The target is a K Homology (KH) domain-containing protein from jawed vertebrates, and domains of this family are known for binding RNA or single-stranded DNA. The site is a mostly helical surface that mixes nonpolar and polar side chains, and the binder is an 80-residue miniprotein.

Target sequence: MNHVSLSGLDSTQTSSHEIAIPNDLIGCIIGRQGSKINEIRQMSGAQIKISNPVEGSTDRQITITGSPANISLAQYLINARYGDSGSRP

Starting binder: SPEEYSEEEIAEILLEIAKNMSKEEAEEYKEILKDLDVSELTNEDVRTLRELFFNYKSPESAIKLLKWIVREKKEEKKNQ

A model of the two together, with the target as the first chain:
Amino acid sequence: MNHVSLSGLDSTQTSSHEIAIPNDLIGCIIGRQGSKINEIRQMSGAQIKISNPVEGSTDRQITITGSPANISLAQYLINARYGDSGSRP
Amino acid sequence: SPEEYSEEEIAEILLEIAKNMSKEEAEEYKEILKDLDVSELTNEDVRTLRELFFNYKSPESAIKLLKWIVREKKEEKKNQ
């Protein structure tokens, strides 16, 4: 088992995952002065790039780069900020 | 949409994770669990924890996730 995962699989290689976030929710993810997105970068170990605003688009693209574990944790944390904005009493 | 882990299932998952960690990781993990009420974990929390630990073989990321969850719960309590 361990031989196959080492020689035939390169699951620790970096890859990129893109998601689209509505413009009116992107601020929840970035946070004041980038504080929330910097926390997500630090916690996940992922490189996270948020596209520049595009006129006519309702969405921003977020590119998450790293190992599968980095990406999974970053995605979780991004979703938490997104859902968190909707759960305040 | 309402598939949820029971508390018993969550406890079993958390125990299985602890069994499969190094001694140092398990000590840190168990300390984090002392501050956590199992009933407060969501399906997404548990699914992500399992994925990080079992699929991606990253005890470090699983521990980071749990630390973050506990911190967020403490912040919620301060606002009550």
């Amino acid at each position: 088992m361990n031989h196959v995962s080492l020689s035939g699989l390169d699951s620790t290689q970096t890859s990129s995952h893109e998601i689209a976030i509505p413009n009116d929710l992107i601020g929840c993810i970035i946070g004041r002065q980038g504080s929330k997105i910097n926390e997500i970068r630090q916690m996940s170990g992922a490189q996270i790039k948020i596209s520049n605003p595009v006129e006519g688009s309702t969405d921003r693209q977020i590119t998450i780069t790293g190992s599968p574990a980095n990406i999974s944790l970053a995605q979780y944390l991004i979703n938490a900020r997104y859902g968190d904005s909707g759960s305040r009493p | 949409s309402p598939e949820e882990y029971s508390e018993e299932e969550i406890a079993e998952i958390l125990l299985e994770i602890a069994k499969n960690m190094s001694k140092e990781e398990a000590e840190e993990y168990k300390e984090i669990l002392k501050d956590l009420d199992v009933s407060e974990l969501t399906n997404e929390d548990v699914r992500t924890l399992r994925e990080l630990f079992f699929n991606y073989k990253s005890p470090e990321s699983a521990i980071k996730l749990l630390k973050w969850i506990v911190r967020e719960k403490k912040e919620e309590k301060k606002n009550q």

Every structure and every outcome here is computed, with no binding measured in a lab.

On the target, the site runs from Pro68 to Arg81 and takes in Glu39 and Met43 from another helix. The binder meets it with its third and fourth helices. Each trial makes one or more replacements in the current lead, which to begin with is the starting binder.

The first trial is Tyr56Ile. The binder's Tyr56, in helix 3, lies against the target's Pro68, Ala69 and Ser72. Set beside the current lead, the variant is a predicted tie. Isoleucine keeps Pro68 and Ala69 but gives up Ser72, while a few contacts shift along helix 4. A smaller nonpolar side chain seems to cover this patch adequately, and the lead stays as it is.

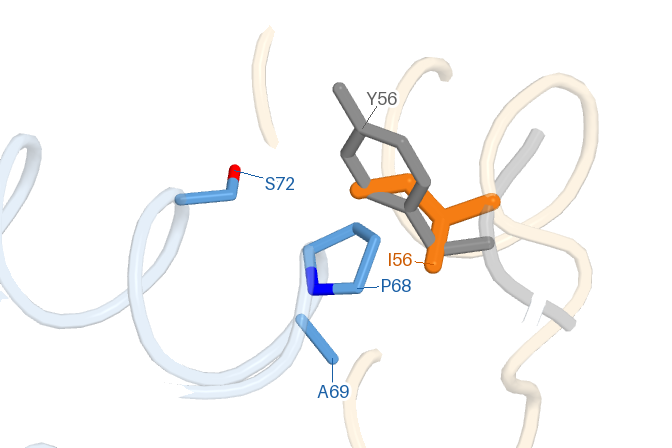
Tyr56Ile beside the target's Pro68, Ala69 and Ser72, with the old side chain in gray, the new one in orange and target residues in blue. These views use one predicted model apiece and draw its polar contacts as dashes; some don't hold up in repeat predictions, and the text doesn't count them.

Next comes Glu44Tyr. The binder's Glu44, also in helix 3, rests against the target's Tyr76. For binding to the target, the replacement is predicted to be beneficial. The new tyrosine still touches Tyr76, and it also reaches the target's Asn79, both leaning on it and forming a hydrogen bond. A broad ring with a polar tip probably suits this aromatic and amide pair better than a flexible acid does. The variant becomes the current lead.

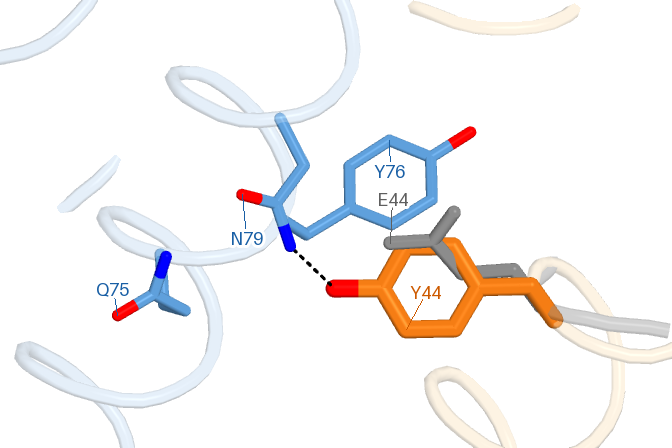
Glu44Tyr with the target's Gln75, Tyr76 and Asn79.

Trp68Met changes a helix 4 residue that spans the target's Met43, Tyr76, Leu77 and Ala80. The computed result is a large loss for binding. The variant has no reliable modelled position on the target, so there are no new contacts to inspect. Methionine is nonpolar too, but a slim, flexible chain presumably cannot fill this hollow as a flat, rigid ring does. Trp68 stays.

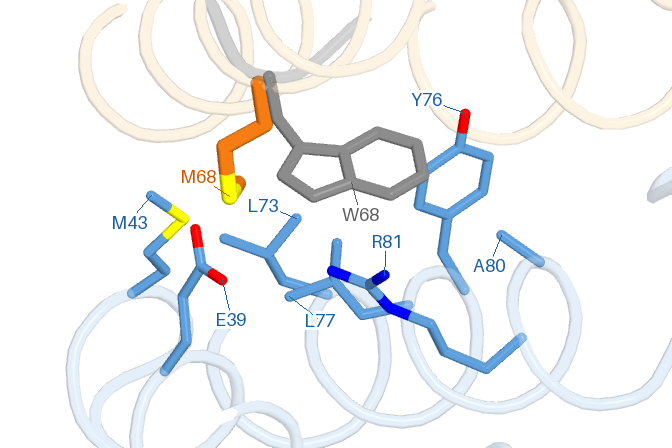
Trp68Met amid the target's Met43, Tyr76, Leu77, Ala80 and their neighbors.

The following trial pairs Leu52Ile with Tyr56Asn. In the lead, the binder's Leu52 sits on the target's Ala69, next to where Tyr56 covers Pro68, Ala69 and Ser72. Against the current lead, the pair likely loses on binding by a wide margin. The prediction settles on no dependable arrangement of the two proteins. One replacement reshapes a nonpolar side chain and the other removes a ring, and this trial alone cannot say which matters. Neither is kept.

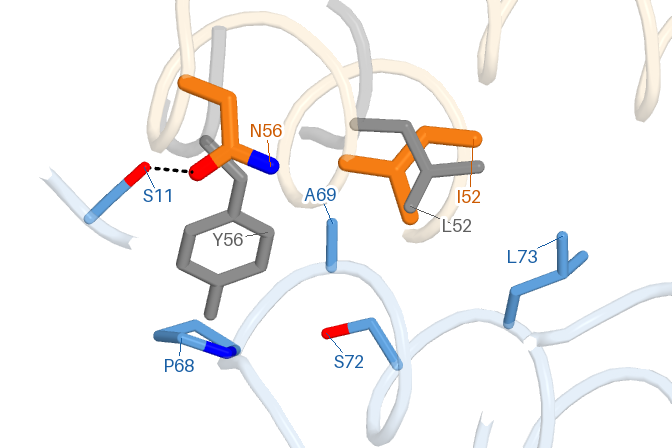
Leu52Ile and Tyr56Asn near the target's Pro68, Ala69, Ser72 and Leu73.

Leu52Ser alters only the binder's leucine on the target's Ala69. Honestly, this mutant looks like a long step backward in the prediction. Again it is unclear where the binder would sit. Serine is small and polar, so it probably leaves a gap where leucine offered a nonpolar surface. The lead keeps Leu52.

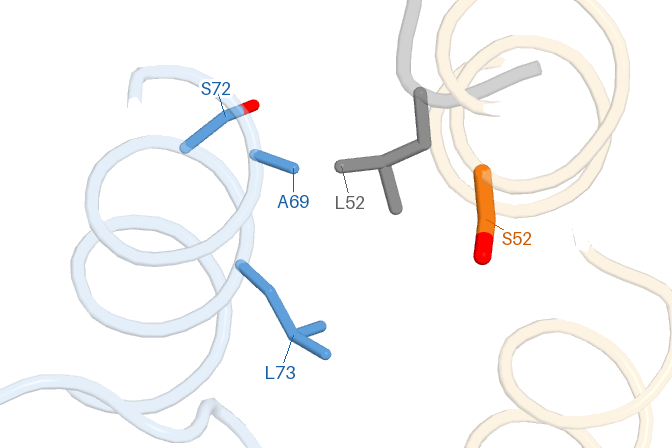
Leu52Ser facing the target's Ala69, Ser72 and Leu73.

Now Tyr56Asn comes with Lys64Arg. The binder's Tyr56 covers the target's Pro68, Ala69 and Ser72, while Lys64 in helix 4 only grazes Gln42, Met43 and Leu73. With both replacements, predicted binding holds. Asn56 stays against Pro68 and Ala69 and forms hydrogen bonds to Ser72 and the Pro68 backbone, and Arg64 bonds to the backbone of Met43. These polar contacts may make up for the lost ring, but they bring no advance, and the lead is unchanged.

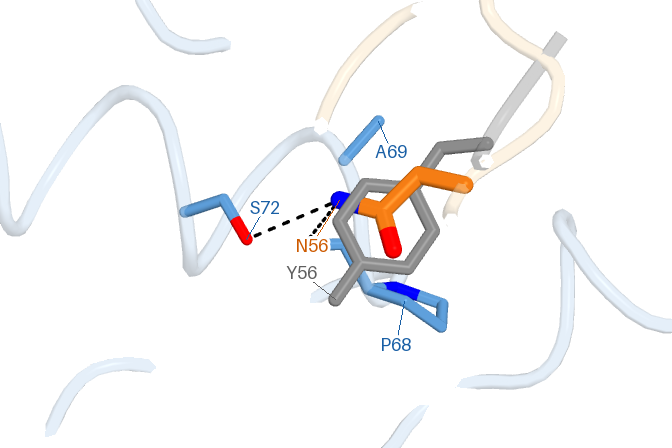
Tyr56Asn beside the target's Pro68, Ala69 and Ser72.

Leu52Met and Arg71Leu are tried together. The binder's Leu52 touches the target's Ala69, and Arg71 in helix 4 forms a salt bridge with Glu39 while lying near the like-charged Arg81. In the modelled comparison, the advantage goes heavily to the current lead. Met52 lies against Ser72 and Leu73 instead of Ala69, and Leu71 finds no lasting partner. The shifted packing, the missing salt bridge or both could be responsible, and the pair is dropped.

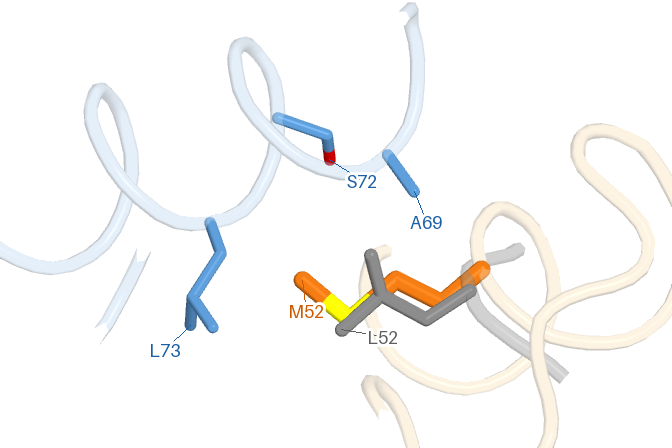
Leu52Met with the target's Ala69, Ser72 and Leu73.

Then Tyr56Asn is tested alone, again replacing the ring over the target's Pro68, Ala69 and Ser72. Its expected effect on binding is neutral. Asparagine makes the same hydrogen bonds to Ser72 and the Pro68 backbone, so this position appears to accept either polar or nonpolar contacts. The result also points to Leu52Ile as the likely trouble in the earlier pairing, alone or in combination with the asparagine. Tyr56 remains in the lead.

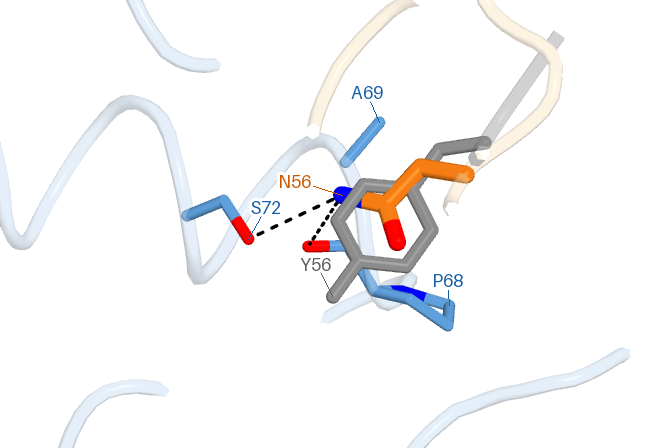
Tyr56Asn as a single replacement, with the target's Pro68, Ala69 and Ser72.

Lys64Arg also gets its own trial, changing the binder's lysine that brushes the target's Gln42, Met43 and Leu73. It is computed to be binding-neutral. Arginine rests on Met43 and forms a hydrogen bond to its backbone. Such a bond may be worth little when a long, flexible side chain must give up water and mobility to make it. The replacement is not carried forward.

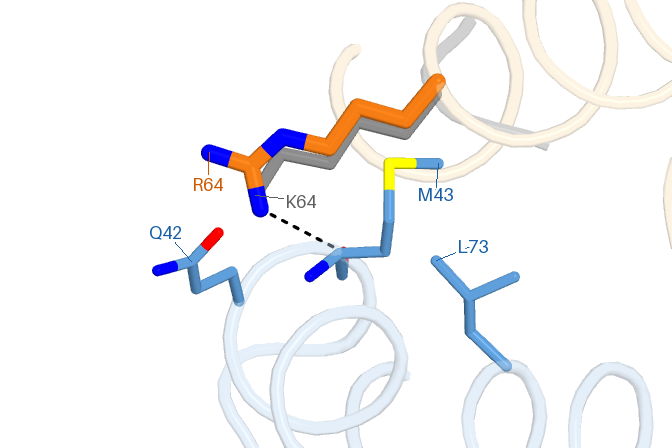
Lys64Arg near the target's Gln42, Met43 and Leu73.

Leu41Ile falls in a binder loop, where leucine has no persistent contact with the target. Against the current lead, it likely ties on binding. Isoleucine makes no regular contact either, and a conservative swap away from the interface presumably has little to act on. Leu41 stays.

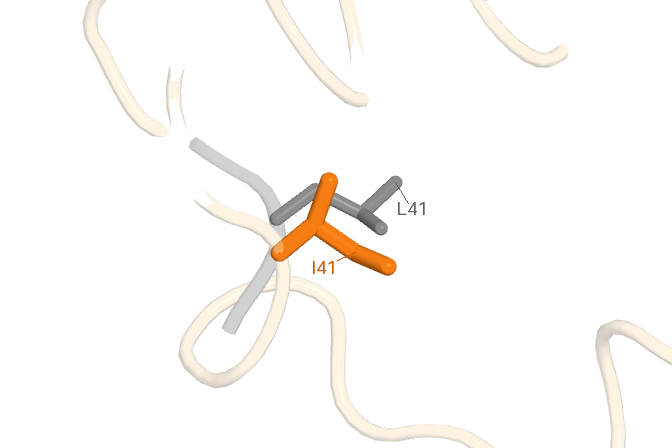
Leu41Ile, with no target residue close enough to be drawn.

The next trial combines Asp45Lys and Ser58Pro. The binder's Asp45, in helix 3, forms a hydrogen bond with the target's Tyr76, and Ser58, in a loop, lightly touches Ala69. In the prediction, this mutant looks like a major step backward. No trustworthy complex emerges. Lysine reverses the charge and cannot accept a hydrogen bond from a tyrosine hydroxyl, while proline may distort the turn into helix 4. Either could explain the result, and neither is kept.

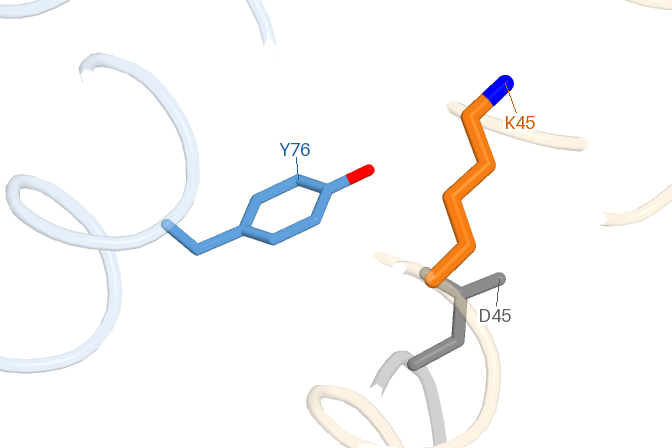
Asp45Lys next to the target's Tyr76.

Lys64Asn and Trp68Phe both sit in helix 4. The binder's Lys64 makes only glancing contact with the target's Gln42, Met43 and Leu73, whereas Trp68 lies across Met43, Tyr76, Leu77 and Ala80. With this pair, predicted binding improves. Asn64 forms a hydrogen bond to the Met43 backbone, and Phe68 keeps the tryptophan's partners.

Phenylalanine retains the aromatic ring that methionine lacked and may fit more snugly than tryptophan. Asparagine makes its bond with a shorter side chain than arginine, which reached the same backbone without a predicted gain. Neither replacement is tested alone, so the credit belongs to the pair, and both join Tyr44 in the current lead.

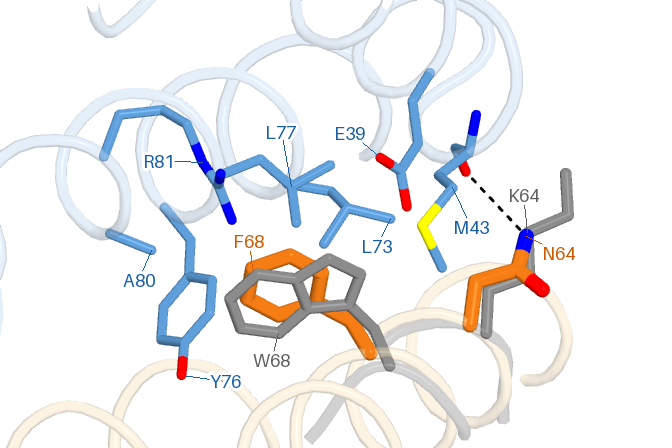
Lys64Asn and Trp68Phe with the target's Met43, Leu73, Tyr76, Leu77, Ala80 and nearby residues.

Ser61Leu changes a helix 4 serine that just reaches the target's Ala69 and Leu73. Compared with the current lead, it is a computed tie. Leucine presses against both residues and the target's Ser44, though the binder's Ile69 loses touch with the target's Tyr76. The added contact may simply be offset by small shifts elsewhere. Ser61 stays.

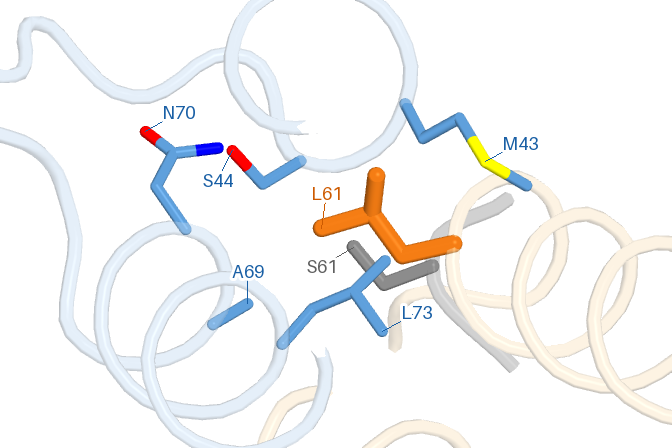
Ser61Leu with the target's Ser44, Ala69, Leu73 and their neighbors.

Leu52Ile and Tyr56Asn return, now in the lead that carries Asn64 and Phe68. Here the binder's Leu52 touches the target's Ala69 and Leu73, and Tyr56 covers Pro68, Ala69 and Ser72. For binding, the pair is predicted to be strongly detrimental. Ile52 keeps both partners, while Asn56 touches Ala69 and bonds to the target's Ser67, away from Pro68 and Ser72. Since Asn56 alone was tolerated in the previous lead, suspicion falls on isoleucine, whose branch close to the backbone may shift how helix 3 sits. The pair is set aside.

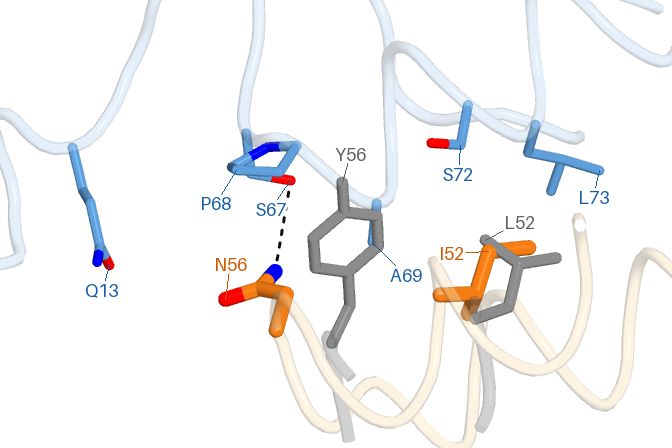
Leu52Ile and Tyr56Asn with the target's Ser67, Pro68, Ala69, Ser72 and Leu73.

Leu65Phe replaces a helix 4 leucine that nestles against the target's Leu73 and Tyr76. The modelled outcome is a steep loss for binding. Phenylalanine touches the same residues, and the binder's Asp45 stops resting against Tyr76, a change that hardly explains so large an effect. The ring may be too bulky for this spot. Leu65 is retained.

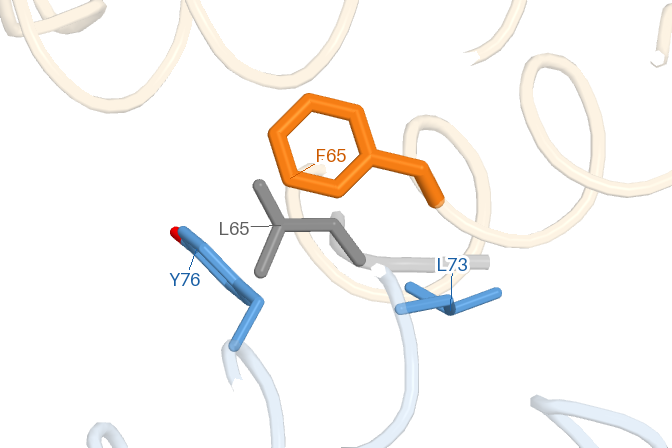
Leu65Phe against the target's Leu73 and Tyr76.

Glu51Lys is then tried with Ser61Leu. The binder's Glu51, in helix 3, forms a hydrogen bond with the target's Ser72, and Ser61 skims Ala69 and Leu73. Against the current lead, the variant likely ties on binding. Lys51 only brushes Ser72, the binder's Tyr56 loses that contact, and Leu61 again meets Ser44, Ala69 and Leu73. Because Ser61Leu alone also tied, the bond from Glu51 seems dispensable, at least with leucine present. The lead is unchanged.

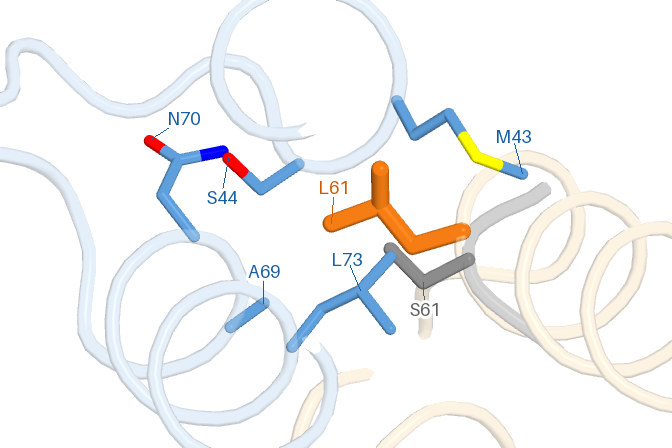
Ser61Leu near the target's Met43, Ser44, Ala69, Asn70 and Leu73.

Tyr44Lys and Leu52Gly both fall in helix 3. The binder's Tyr44 leans on the target's Tyr76 and bonds to Asn79, while Leu52 covers Ala69 and Leu73. Honestly, the computed result looks like a big step backward. The binder finds no convincing placement. Glycine removes the side chain and tends to destabilize helices, which fits the result with serine at 52, but losing the tyrosine may also contribute. Both original residues stay.

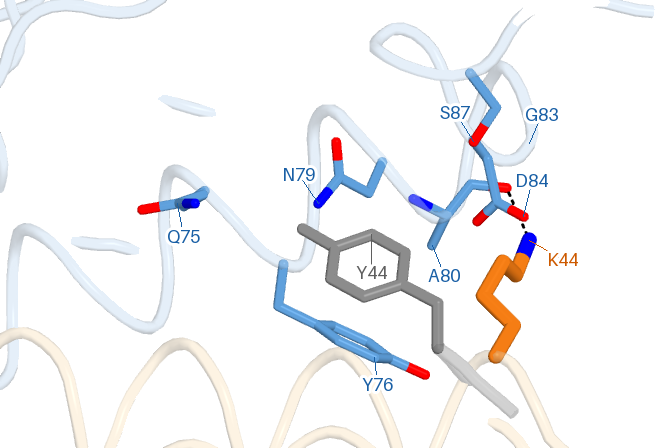
Tyr44Lys with the target's Gln75, Tyr76, Asn79 and surrounding residues.

Lys67Leu changes a helix 4 lysine that has only slight contact with the target's Met43. Predicted binding holds. Leucine forms no stable contact, so this position probably lies too far toward the rim for a nonpolar side chain to help. It is not adopted.

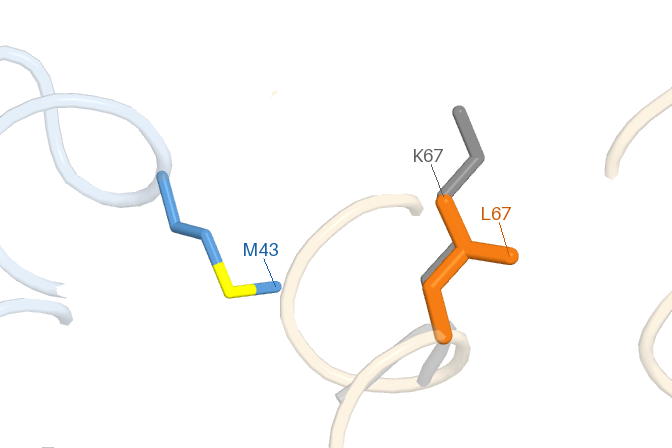
Lys67Leu near the target's Met43.

The best design overall carries Glu44Tyr, Lys64Asn and Trp68Phe. Its modelled interface is confident, and it is predicted to bind far better than the starting binder.

Final binder: SPEEYSEEEIAEILLEIAKNMSKEEAEEYKEILKDLDVSELTNYDVRTLRELFFNYKSPESAINLLKFIVREKKEEKKNQ

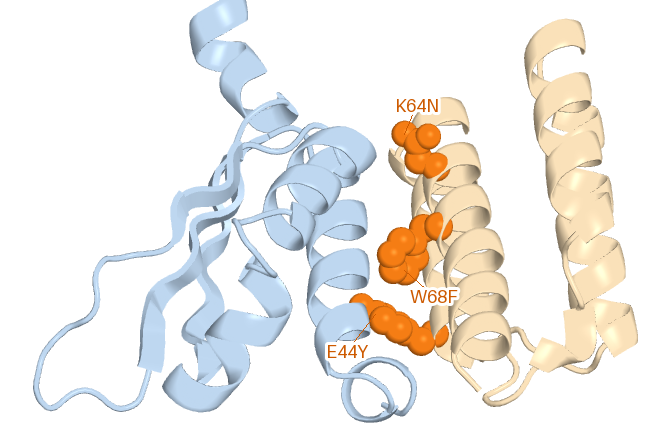
The final complex, with the target in pale blue, the binder in pale orange and the side chains that differ from the start as orange spheres.

The predictions favor a binder that fits closely around the target's Leu73 and Tyr76. That means leucine at binder position 52 over Ala69 and Leu73, leucine at 65 against Leu73 and Tyr76, and an aromatic ring at 68 among Met43, Tyr76, Leu77 and Ala80. Phenylalanine at 68 does best in company with Asn64, which bonds to the Met43 backbone. Tyrosine at 44 extends the interface to Asn79.

Around this core, the binder's Thr48 and Ile69 also rest on Tyr76, Asp45 bonds to it, and Arg71 and Glu72 form salt bridges with the target's Glu39 and Arg81. None is tested alone, although variants that replace Asp45 or Arg71 alongside another residue fare badly. Binder positions 41, 51, 56, 61 and 67 tolerate change without a predicted gain.

The predictions argue against methionine at 68, phenylalanine at 65 and serine at 52, and every other variant that gives up Leu52 also falls far behind. On this target, being nonpolar appears not to be enough for a core side chain, which also needs the shape of the space it fills.